# Designing a minibinder against a peptidyl-prolyl cis-trans isomerase

The target was a peptidyl-prolyl cis-trans isomerase.

Target sequence: MADARYAVLHTSAGPIRLELFGNHAPKTVRNFVELAEGTREGATDPRTGAPIKGPYYDGTPFHRVIDGFMIQTGDPTGTGRGGPGYTFADEIHPELVFDKPYLLAMANAGPGTNGSQFFITTAPTSWLNRKHTIFGVVADAESQKIVDSISSTATDPMDRPLEPLVIERIEIER

Starting minibinder: MTLEEELEELEEEGLIKFFPVKTKKNYLIPVQFKDEMMPDVYYVNGKYSSKSEEEILEEIKEKAKKS

All structures and binding effects described here came from computational prediction, and none was measured in a laboratory.

## The binder's loops and second strand

The first mutant, E36K/M37N/Y48N/S50G, came out behind the starting design in the prediction. Binder M37 had rested against target A107, N108, A109 and Q117, and binder Y48 against target D67 and G68, while positions 36 and 50 had made little or no contact. The mutant could not be placed reliably on the target, so the cause remained unclear, and the starting design stayed the incumbent.

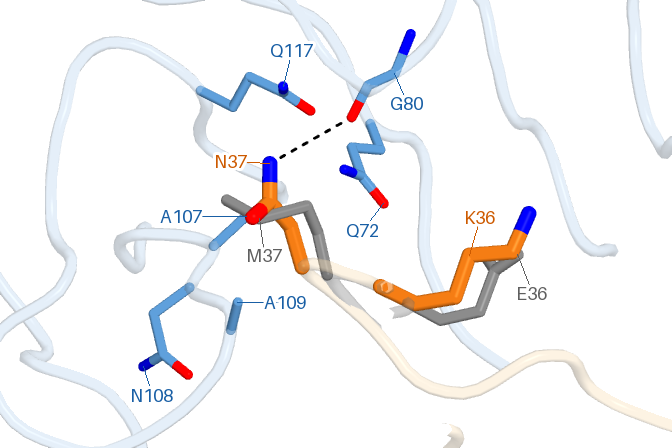
M37N and E36K, with old side chains in gray, new ones in orange, and target Q72, G80, A107, N108, A109 and Q117 in blue. The close-ups each come from a single predicted structure, whose polar contacts are dashed; a bond that most other predictions lack is treated as absent in the text.

With Q32F/M37N/Y48N, the modelled interaction got stronger, and this mutant became the incumbent. Binder Q32 had lacked a lasting partner, whereas F32 lay against target W127 and L128, nonpolar neighbours that suit an aromatic ring. The binder shifted, and its N37 traded methionine's contacts for hydrogen bonds with target N108, the K131 backbone and, through its own backbone, H132. Binder N48 hydrogen-bonded to target T155. Both asparagines had also been in the first mutant, so the difference presumably lay in adding Q32F, omitting E36K/S50G, or both.

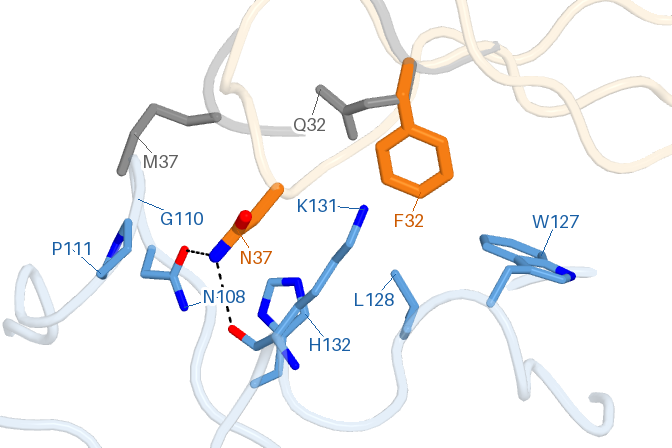
M37N and Q32F near target N108, W127, L128, K131 and H132, with the old binder laid onto the new pose.

The single substitution L28F raised computed binding greatly and was carried forward. On the binder's second strand, leucine had reached only target G68, while phenylalanine covered I66, G68 and F69. Glycine leaves its backbone exposed, and a broad, flat ring probably suited both that surface and the hydrophobic side chains around it. Binder Y43 also left target I66 and D67 for a hydrogen bond with D159, and binder M38 lost touch with target F69.

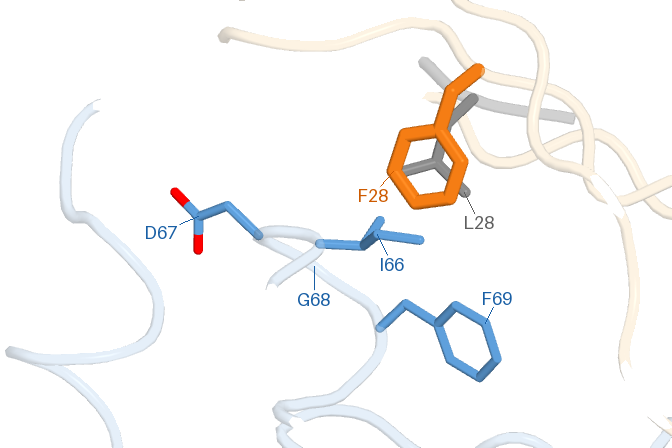
L28F beside target I66, D67, G68 and F69.

## The position 37 loop and the outer strands

For F19M/N37S, predicted affinity decreased sharply relative to the incumbent. Position 19, on the binder's first strand, touched target W127 with either side chain. Binder S37, however, kept only its backbone hydrogen bond to target H132, losing asparagine's hold on N108 and K131. Serine was probably too short to replace the amide, although F19M may have shared the blame.

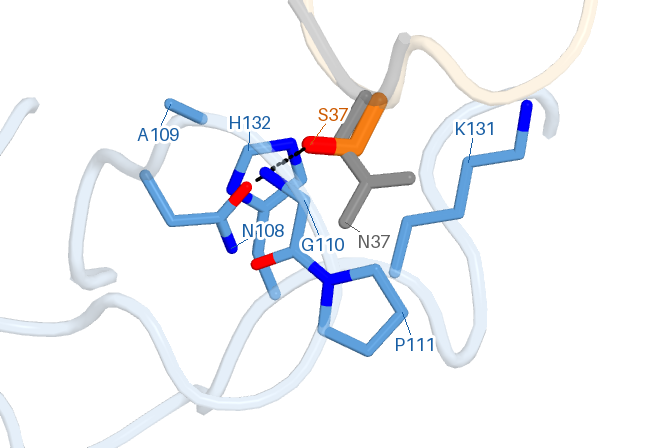
N37S among target residues including N108, K131 and H132.

F19E/P30R/V41L/Y43F had a strongly negative predicted effect. In the incumbent, binder F19 and P30 leaned on target W127, binder V41 met target I66 and F69, and binder Y43 hydrogen-bonded to target D159. No dependable arrangement emerged for the mutant. Charges beside the tryptophan, extra bulk at 41 and removal of the tyrosine hydroxyl were all plausible costs.

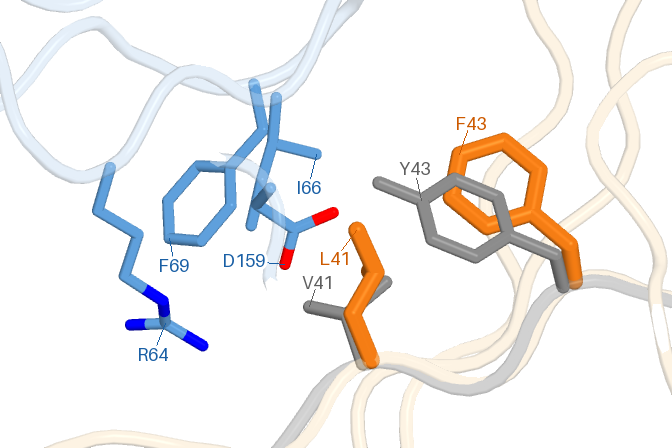
V41L and Y43F near target R64, I66, F69 and D159, with the mutant laid onto the incumbent's pose.

Computed binding went far down with F28L/N37K/V41I. This mutant gave up the ring covering target I66, G68 and F69, put a long, charged side chain where an amide had bonded to target N108 and K131, and enlarged binder residue 41. Its position on the target was uncertain, but the earlier gain from L28F suggested that the reversal contributed.

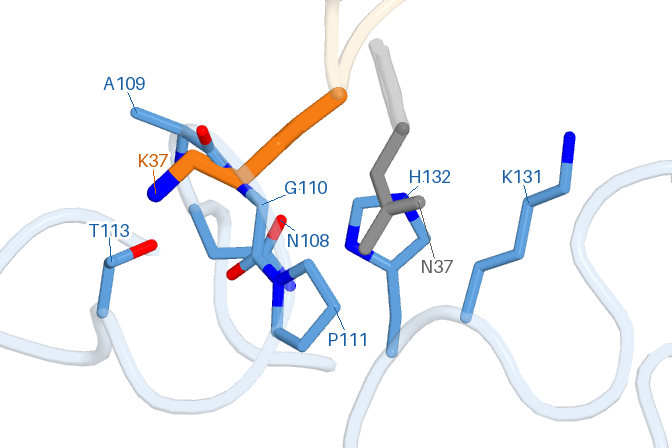
N37K near target N108, T113, K131 and H132, with the mutant laid onto the incumbent's pose.

Y43L alone made the modelled interaction much weaker. The tyrosine, on the binder's third strand, had both lain against target D159 and hydrogen-bonded to it. Leucine is shorter and offers a carboxylate no hydrogen bond donor. The mutant had no trustworthy pose, leaving open whether the hydroxyl, the ring or support for the binder's own fold mattered most.

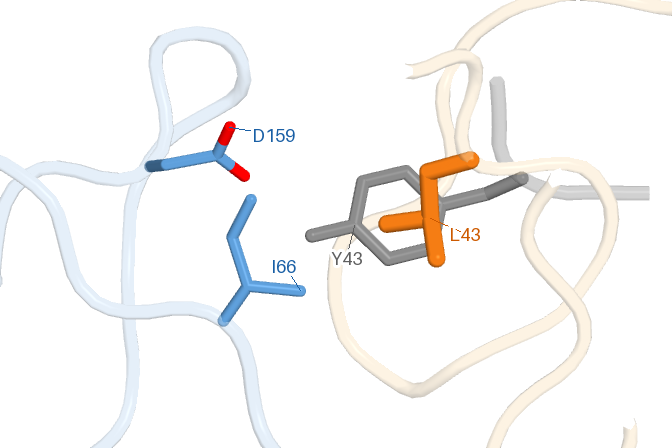
Y43L with target I66 and D159.

F19H/F32W/N48Y came out far behind in the prediction. Binder F19 and F32 had both touched target W127, with F32 also reaching L128, and binder N48 had bonded to target T155. The larger side chains at 32 and 48 may have fitted poorly, but the complex was too uncertain to show this.

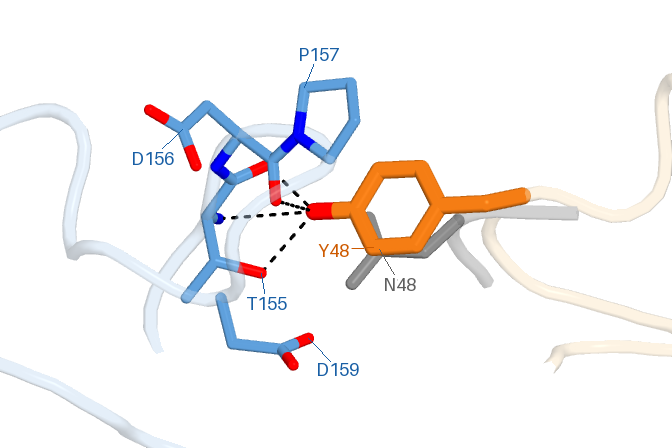
N48Y beside target T155, D156, P157 and D159.

## Around target W127 and H132

Predicted affinity increased with F19H/N26Q, which became the incumbent. Binder H19 lay against target W127 as phenylalanine had, and binder Q26, like the asparagine before it, only grazed target D67. These contacts did not explain the gain. Histidine was evidently acceptable at 19 here, which cast suspicion on F32W or N48Y in the preceding mutant.

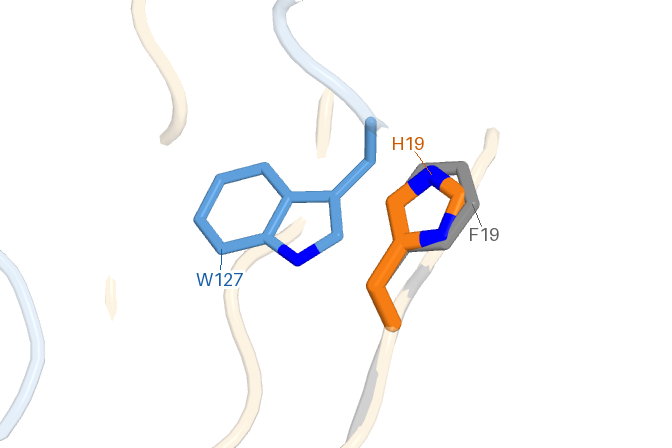
F19H next to target W127.

With H19W/M38Q/D40Y, computed binding fell steeply. Binder H19 had contacted target W127, binder M38 had rested on target H132, and binder D40 had just brushed target R64. The prediction settled on no clear binding mode. Bulkier rings at 19 and 40, or a polar amide in place of a hydrophobic methionine, could have spoiled the fit.

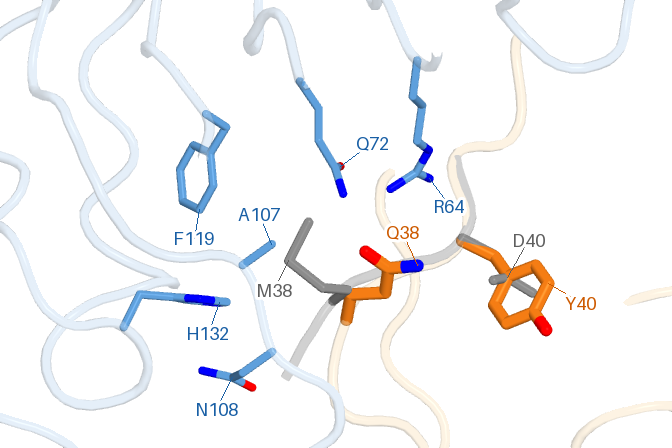
M38Q and D40Y near target R64, Q72, F119 and H132, with the mutant laid onto the incumbent's pose.

H19F/Q26N/F28L/N37M restored four starting residues, and the predicted effect was large and negative. Besides undoing the latest gain, it removed the ring facing target I66, G68 and F69 and the amide bonded to target N108 and K131. Methionine could hardly replace those hydrogen bonds, though without a credible pose its share of the loss was unknown.

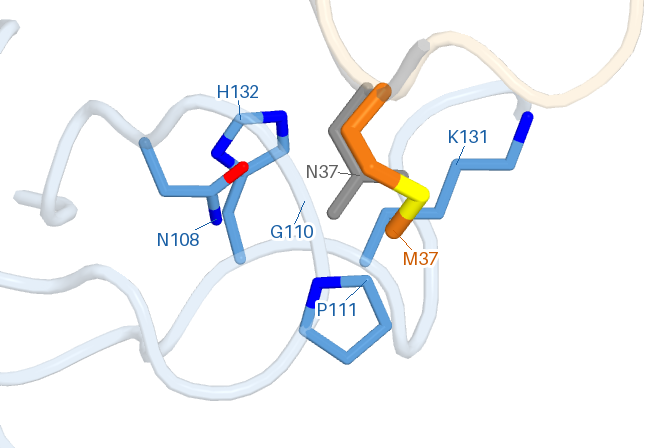
N37M with target N108, G110, P111, K131 and H132.

F28M/F32Y/M38W left the modelled interaction far weaker. Binder M28 no longer reached target I66, and binder Y32 lost target L128. Binder W38 spread across target R64, F69, M70, F119 and H132, while the adjacent binder N37 lost its bonds to target N108 and K131 and found the A109 backbone instead. The tryptophan may have displaced its own loop. Its broader contact, along with new ones from binder V21 and Q26, apparently could not repay the losses.

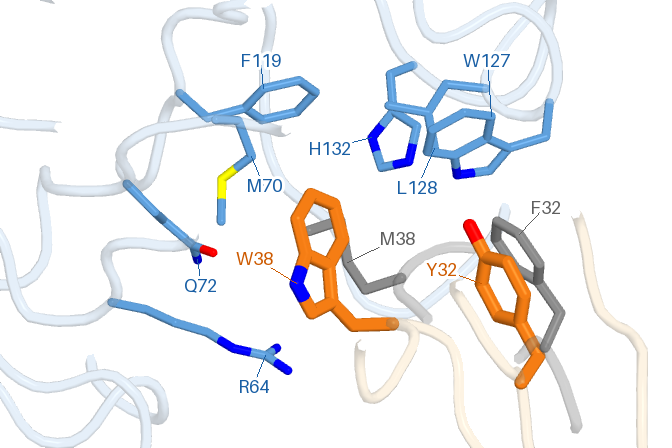
M38W and F32Y among target R64, M70, Q72, F119, W127, L128 and H132.

## The binder's loops and the interface rim

P20V/D40E came out behind the incumbent in the prediction. Neither proline nor valine at binder position 20 engaged the target consistently, and either acid at 40 only skimmed target R64. The contacts offered no reason for the decline.

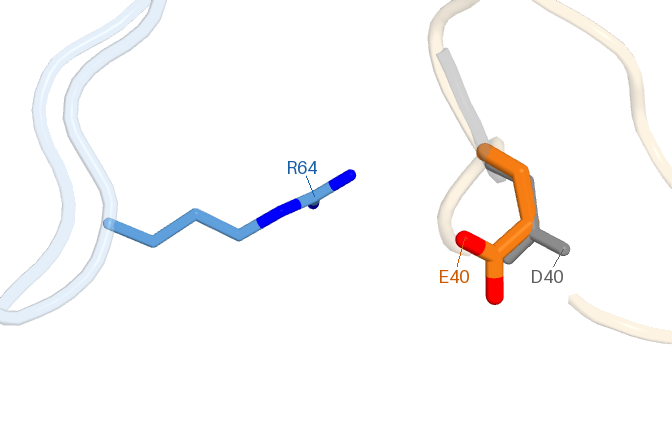
D40E beside target R64.

For F28L/N37P, predicted affinity decreased greatly. Proline lacks both the side-chain amide that had engaged target N108 and K131 and a backbone NH, and it restricts a loop's shape. Losing the binder's ring at 28 probably hurt as well, but the mutant's placement was too doubtful to reveal new contacts.

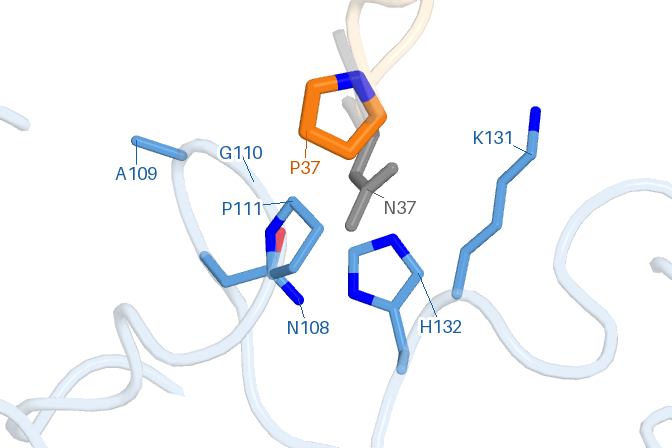
N37P near target N108, A109, K131 and H132.

S52T left computed binding essentially unchanged and was not kept. Neither serine nor threonine at this binder loop position had a persistent target partner, consistent with an added methyl group making little difference.

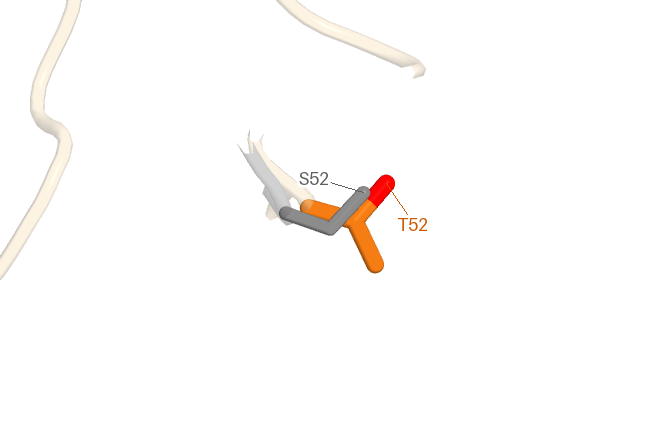
S52T, with no target residue close enough to be drawn.

With K17E/P20V/N45E/S49A, the predicted effect was positive, and all four substitutions were kept. Binder K17 had made no stable contact, whereas E17 formed a salt bridge with target K131. Binder positions 20, 45 and 49 had no steady partners before or after. Elsewhere, binder Q26 gained a hydrogen bond to the target D67 backbone and binder F32 reached target K131, while binder K47 and N48 lost hydrogen bonds to target T153 and T155, respectively. Pairing opposite charges was the most obvious explanation, although K17E was never tested alone.

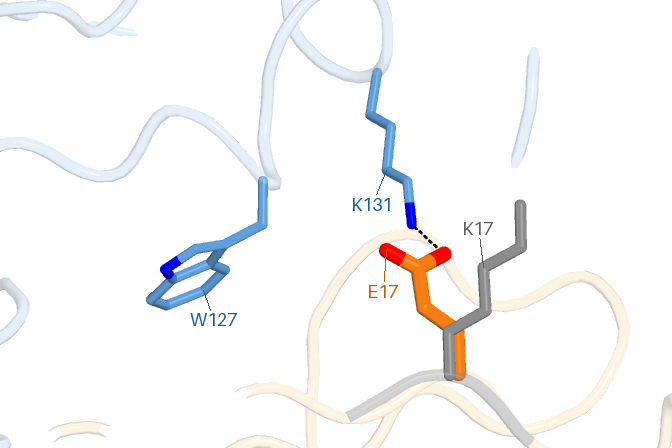
K17E with target W127 and K131.

## The interface as a whole

That mutant was the best design overall, far ahead of the start in predicted binding and with a confidently modelled interface. It carried K17E/F19H/P20V/N26Q/L28F/Q32F/M37N/N45E/Y48N/S49A.

Final sequence: MTLEEELEELEEEGLIEFHVVKTKKQYFIPVFFKDENMPDVYYVEGKNASKSEEEILEEIKEKAKKS

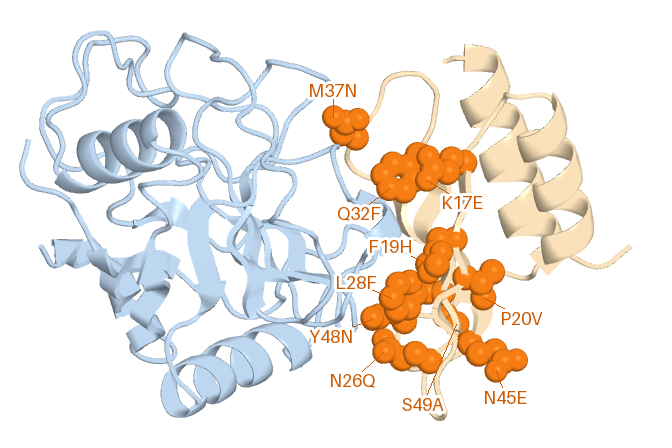
The whole final complex, with the target in pale blue, the binder in pale orange and side chains that differ from the start as orange spheres.

The predictions favored rings on two hydrophobic patches of this target. Binder F28 covered target G68 and F69, with binder P39 and V41 also meeting F69. Binder F32 lay on target W127 and L128, joined at the tryptophan by binder H19 and P30. Binder M38 supplied a flexible nonpolar side chain against target A107, F119 and H132.

They also favored well-matched polar groups on the binder: tyrosine at 43 for target D159, asparagine at 37 for target N108 and the K131 backbone, glutamate at 17 for the charge of target K131, and lysine at 47 opposite target D67. The evidence was firmest for F28 and Y43, each compared with leucine in a single substitution, while the rest came from combined changes or modelled contacts alone.

The changes to avoid, on these predictions, were leucine at 28 or 43 and, more tentatively, replacing N37, enlarging F32, making M38 bulkier or more polar, and putting charges at 19 and 30 against target W127.